How does an antibody hold on to a small protein whose exposed hydrophobic side chains are mixed in with charged ones? Covering a greasy patch releases water, but covering a charge is costly unless it finds a partner. That is the problem posed by the carrier domain of nonribosomal peptide synthetase 2 from Cochliobolus heterostrophus.

The target sequence: TETTNRIRKILAAVSKTPEEEMTNDMTIFHMGLDSISAIKVSSLLRKQGVVLSVGEMLQAGSVEKMAKLADARA

The starting antibody Fv: VH: QVQLVQSGAEVKKPGASVKVSCKAFGYSFTNDVIHWVRQAPGQGLEWVGWIAPKRGRTRYAQKFQGRVTMTRDTSISTAYMELSRLRSDDTAVYYCARSRYDTPIYFDSWGQGTMVTVSS VL: DIQMTQSPSSVSASVGDRVTIACQASQYIFFAVNWYQQRPGKAPQLLIYAANKLQSGVPSRFSGSGSGTDFTLTINSLQPEDFATYYCQQILGAALTFGGGTKLEIK

Numbering runs sequentially along each chain. Antibody residues are marked VH or VL, and unmarked residues belong to the target. Every structure and outcome here is a computer model's reading of the interface, and none has been measured at the bench.

At the start, CDR-H3 lies against the target's Met26, Phe29 and His30, while CDR-H2 reaches Glu21, His30 and Met31. VL touches Phe29, Asp34 and Ser35, along with a helical stretch from Val54 to Gln59. Each round mutates the current lead, the best design so far.

Round 1 tries VL Phe31Arg, which scores below the starting design. This CDR-L1 phenylalanine rests on Gly55, Leu58 and Gln59, and with arginine there the antibody has no reliable placement. A flat ring probably suits the helix surface better than a flexible, charged chain.

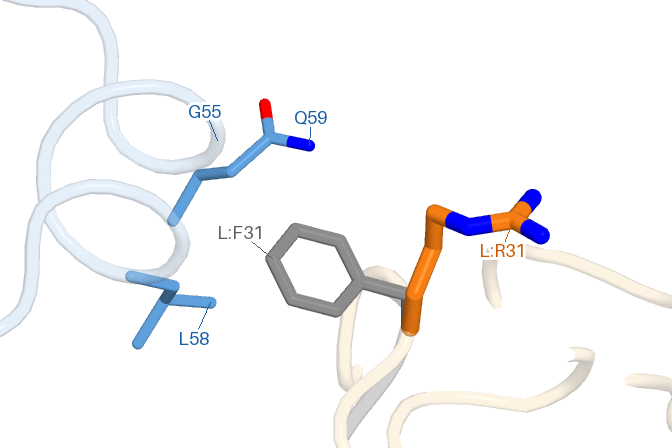
VL Phe31Arg, overlaid on the earlier pose near Gly55, Leu58 and Gln59, with the old side chain gray, the new one orange and target residues blue. In every panel, a dashed line is a polar contact in that particular model; the text follows the consensus of the predictions, so the two can differ.

In round 2, VH Tyr101Ile is predicted to bind more tightly and becomes the current lead. Both side chains sit against Met26 from CDR-H3, and elsewhere VH Arg59 loses a hydrogen bond to the Met31 backbone. A compact aliphatic group may fit the methionine better, though the contacts alone do not explain the gain.

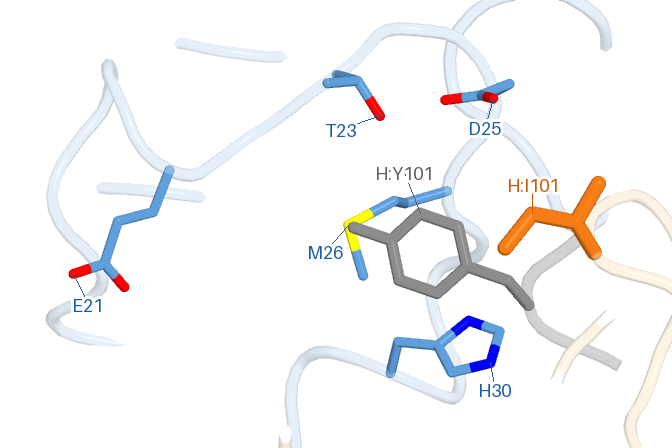
VH Tyr101Ile beside Asp25, Met26 and His30.

VH Val33Asp, in round 3, scores far below the current lead. The CDR-H1 valine touches His30, whereas the aspartate variant finds no convincing way to sit on the target. The likely cost is stripping water from a carboxylate where a nonpolar group used to be.

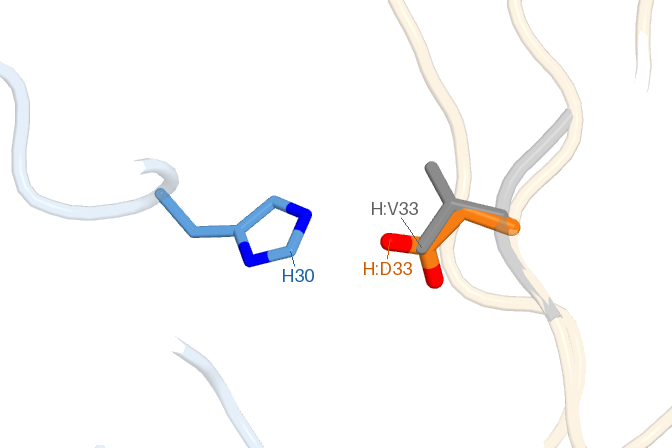
VH Val33Asp, overlaid on the earlier pose next to His30.

Round 4 makes VH Arg57Tyr + VL Phe30Val, and the pair is predicted to bind more weakly. In CDR-H2, VH Arg57 gives up a hydrogen bond to the Glu21 backbone, and the tyrosine lies across Thr17, Pro18 and Glu21. In CDR-L1, VL Phe30 spans Ser35, Val54 and Leu58, but valine reaches only Leu58. A backbone hydrogen bond forms between VL Leu92 and Leu33, while one from the VH Asp102 backbone to Lys65 disappears. Lost helix coverage is a plausible cause, but this round cannot separate the mutations.

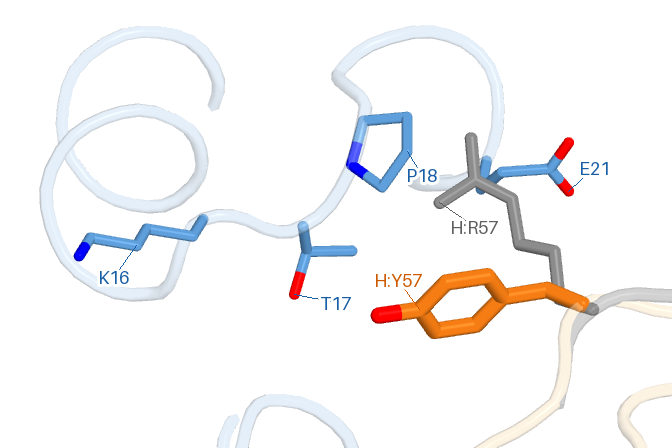
VH Arg57Tyr near Thr17, Pro18 and Glu21, with the old antibody overlaid on the new pose.

With VH Arg59Phe + VL Tyr28Thr, round 5 scores far below the current lead. VH Arg59 in CDR-H2 donates a hydrogen bond to the His30 backbone, which phenylalanine cannot do, while VL Tyr28 in CDR-L1 only grazes Ser35. The variant's position is uncertain, and the arginine looks like the greater loss.

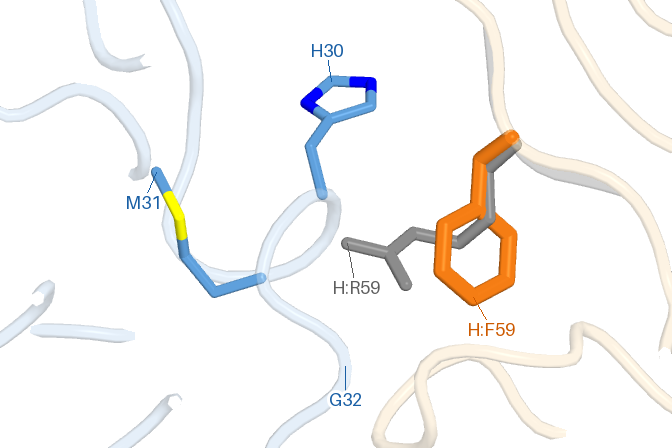
VH Arg59Phe, overlaid on the earlier pose by His30, Met31 and Gly32.

Round 6, VH Arg57Ile + VH Ile101Phe, is predicted to bind much more weakly. It removes the arginine's hydrogen bond to the Glu21 backbone and puts a ring back at the Met26 contact, and no dependable complex emerges. A preference for isoleucine over a ring would agree with round 2, although either mutation could be responsible.

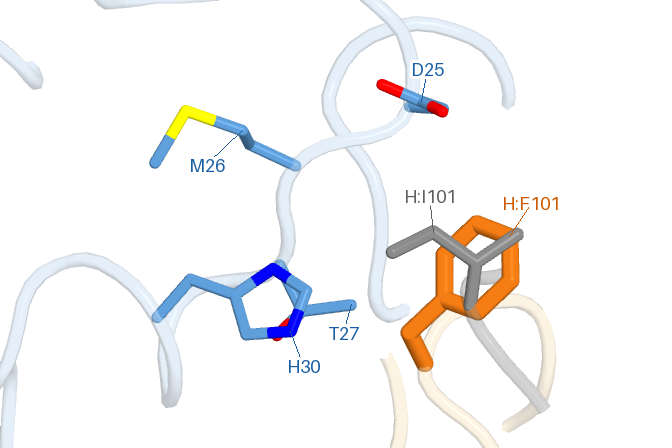
VH Ile101Phe among Asp25, Met26, Thr27 and His30.

In round 7, VH Thr103Asp + VH Ile105Leu scores far below the current lead. Within CDR-H3, the threonine brushes Thr27 and the isoleucine presses on Phe29 and His30. The variant cannot be placed with confidence, so the trouble could be the new charge, the shifted branch point or both.

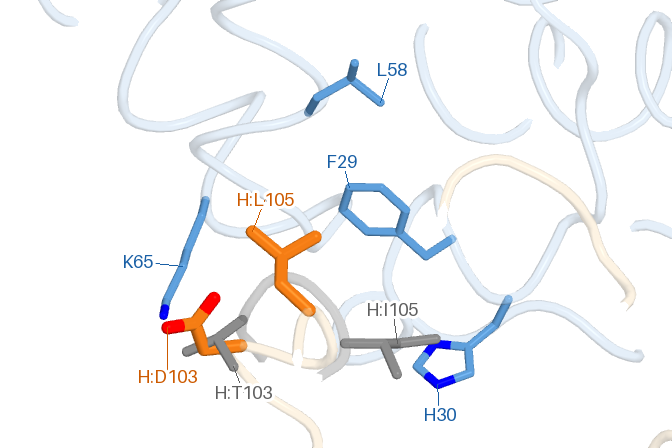
VH Thr103Asp + VH Ile105Leu, overlaid on the earlier pose with Phe29, His30, Leu58 and Lys65.

Round 8 brings VH Arg55Leu + VH Ile105Gln, and predicted binding is much weaker. VH Arg55 in CDR-H2 hardly reaches Thr23, whereas VH Ile105 sits on Phe29 and His30. No clear binding mode remains. A polar amide seems a poor partner for the Phe29 ring, though it is not tested alone.

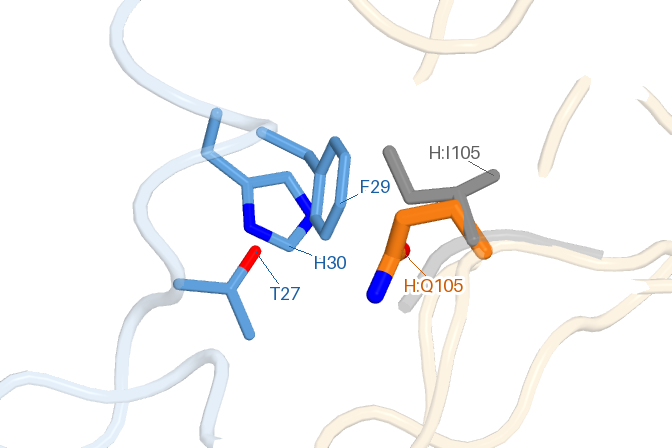
VH Ile105Gln, overlaid on the earlier pose near Thr27, Phe29 and His30.

VL Tyr28His scores about level with the current lead in round 9 and is not kept. Histidine skims Ser35 just as tyrosine does, while VL Leu92 trades its Ser35 contact for a backbone hydrogen bond to Leu33. Neither ring appears to contribute much at this edge.

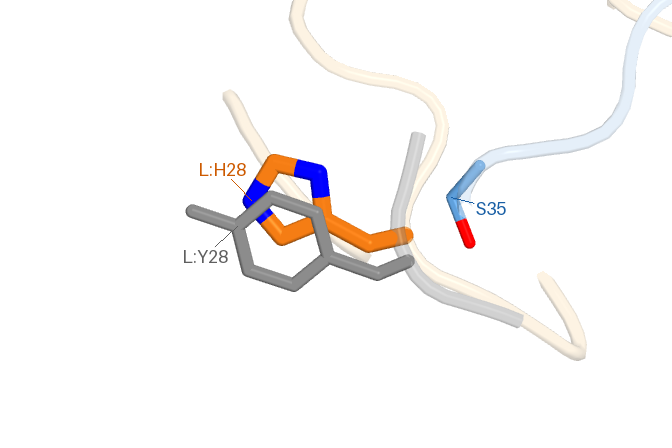
VL Tyr28His beside Ser35.

Round 10 makes VL Phe30Val alone, and it scores far below the current lead. Without the ring that bridges Ser35, Val54 and Leu58, the antibody has no well-defined seat, which suggests valine is too short for this surface. Why the same mutation costs less alongside VH Arg57Tyr in round 4 is unclear.

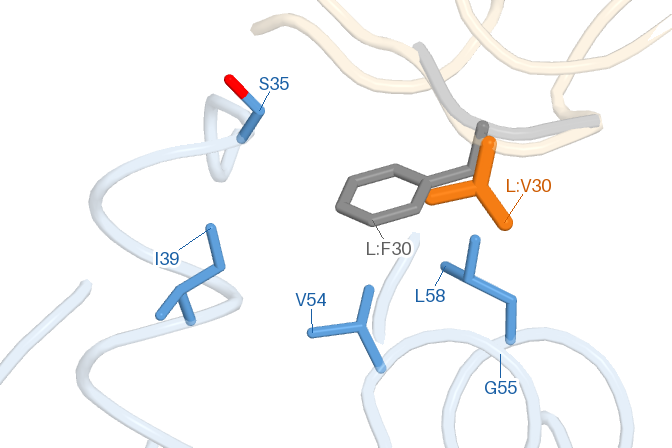
VL Phe30Val with Ser35, Ile39, Val54 and Leu58.

In round 11, VH Arg55Asn + VL Tyr28Asn scores above the current lead, and both mutations carry forward. The asparagines stay peripheral, with VH Asn55 grazing Glu21 as well as Thr23, and VL Asn28 still just reaching Ser35. Elsewhere, VH Arg59 regains its hydrogen bond to the Met31 backbone, and VL Leu92 swaps its Ser35 contact for the backbone bond to Leu33. Smaller polar residues at the rim may let the loops settle, but neither can take the credit alone.

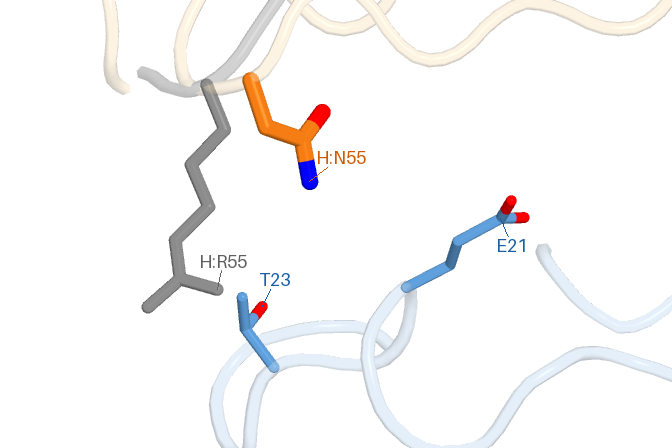
VH Arg55Asn near Glu21 and Thr23.

Round 12 tries VH Asp102Ile + VL Leu92Val, which is predicted to bind much more weakly. The CDR-H3 aspartate contacts Asp25 and hydrogen-bonds through its backbone to Lys65. The CDR-L3 leucine touches Asp34 and pairs backbones with Leu33. The variant yields no trustworthy arrangement, perhaps because both replacements branch close to the main chain and could disturb those bonds.

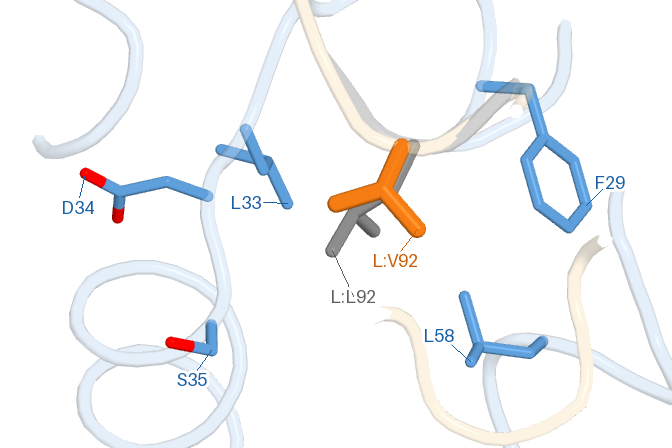
VL Leu92Val, overlaid on the earlier pose by Phe29, Leu33, Asp34 and Ser35.

VH Arg57Ile + VH Ile105Pro, in round 13, is predicted to bind more tightly and becomes the current lead. VH Arg57, by now in a salt bridge with Glu21, gives way to an isoleucine that lies against the same glutamate. The proline keeps the Phe29 contact and drops His30. VL Leu92 gains packing on Leu33, while VH Arg59 stops packing on Met31 and VL Phe31 leaves Gly55.

Glu21 still has a charged partner, since VH Arg59 now pairs with it, and proline may stiffen CDR-H3 while staying nonpolar. Their separate effects are unknown, but seeing VH Ile57 tolerated here shifts suspicion in round 6 toward VH Ile101Phe.

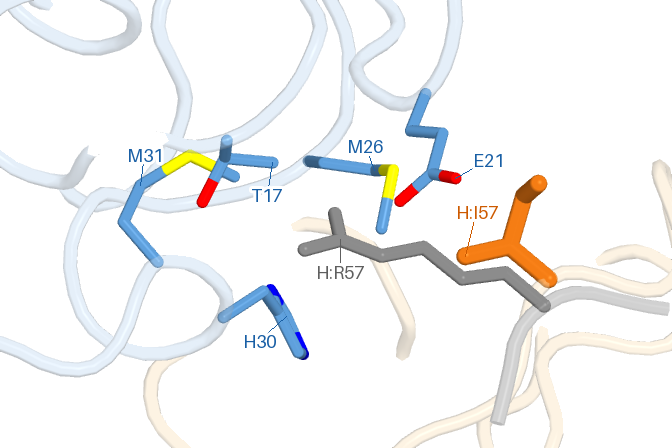
VH Arg57Ile with Thr17, Glu21, Met26, His30 and Met31.

Round 14 makes VH Arg59Phe + VL Asn28Arg and scores far below the current lead. It removes the salt bridge to Glu21 and adds a charge at the faint Ser35 contact, leaving the complex unresolved. Both rounds containing VH Arg59Phe fare badly, which points to the arginine, although each also changes VL position 28.

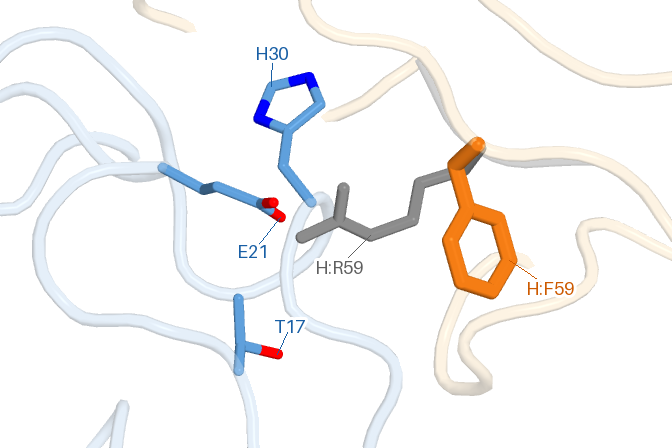
VH Arg59Phe, overlaid on the earlier pose near Thr17, Glu21 and His30.

In round 15, VH Asn55Ile leaves predicted binding essentially unchanged, so the asparagine stays. Isoleucine turns a glancing touch on Thr23 into packing against Glu21 and Thr23, but neighboring VH Lys54 loses its salt bridge to Asp25. The two effects may cancel.

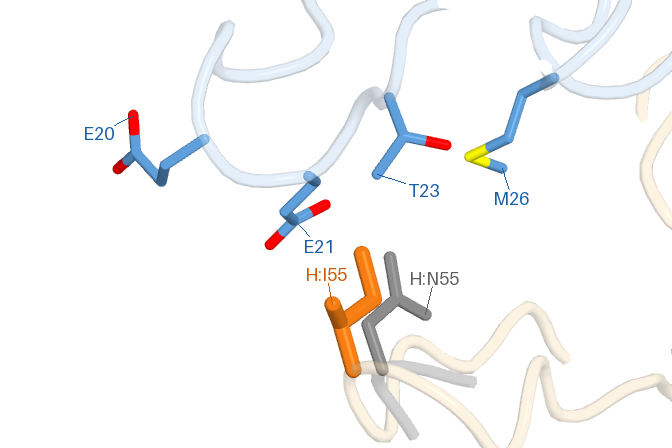
VH Asn55Ile beside Glu20, Glu21, Thr23 and Met26.

Round 16, VH Pro105Glu + VL Leu92Met, scores far below the current lead. The proline rests on Phe29 and the leucine on Leu33 and Asp34, and the variant has no credible fit. A carboxylate against the phenylalanine is the more obvious mismatch, though the flexible methionine may contribute.

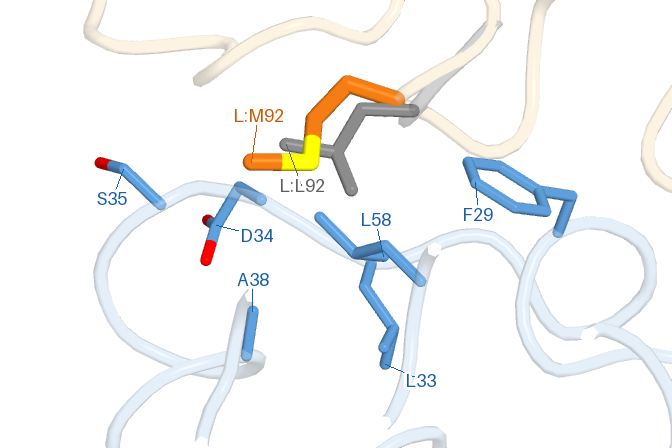
VL Leu92Met, overlaid on the earlier pose with Phe29, Leu33, Asp34 and Ser35.

The best design overall is the one from round 13, carrying VH Arg55Asn + VH Arg57Ile + VH Tyr101Ile + VH Ile105Pro + VL Tyr28Asn. It scores far above the start, and its interface is predicted with moderate confidence.

Its sequence: VH: QVQLVQSGAEVKKPGASVKVSCKAFGYSFTNDVIHWVRQAPGQGLEWVGWIAPKNGITRYAQKFQGRVTMTRDTSISTAYMELSRLRSDDTAVYYCARSRIDTPPYFDSWGQGTMVTVSS VL: DIQMTQSPSSVSASVGDRVTIACQASQNIFFAVNWYQQRPGKAPQLLIYAANKLQSGVPSRFSGSGSGTDFTLTINSLQPEDFATYYCQQILGAALTFGGGTKLEIK

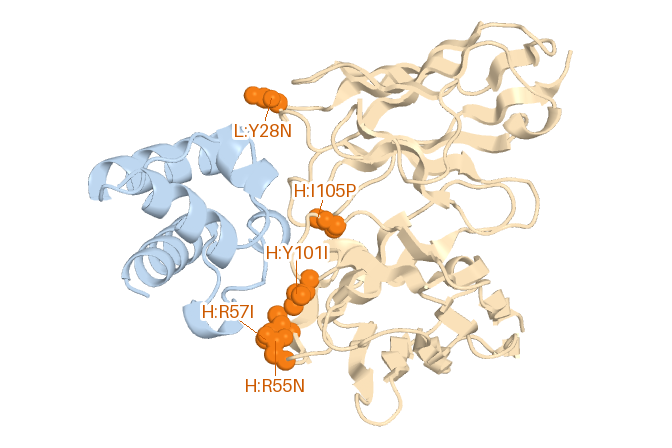
The whole final complex, with the target pale blue, the antibody pale orange and side chains that differ from the start as orange spheres.

For this target, the predictions favor nonpolar side chains matched in shape to each hydrophobic patch. The clearest evidence, from single mutations, supports phenylalanines at VL 30 and 31 on the helix around Leu58, isoleucine over tyrosine at VH 101 against Met26, and valine over aspartate at VH 33 near His30. In the best design, VH Pro104, VH Pro105 and VL Ile91 cover Phe29, VH Trp50 meets His30, and VL Leu92 lies along Leu33 and Asp34.

Around that core, the favored design gives polar groups partners: VH Arg59 for Glu21, VH Lys54 for Asp25 and VL Gln27 for Ser35. VH 57 can be hydrophobic in that setting, and the rim positions VH 55 and VL 28 accept several side chains, including asparagine. The predictions argue against shrinking VL Phe30 or putting charge at VL 31 or VH 33. With less certainty, since the evidence comes from paired mutations, they also argue against losing VH Arg59 or facing Phe29 with a polar or acidic residue at VH 105.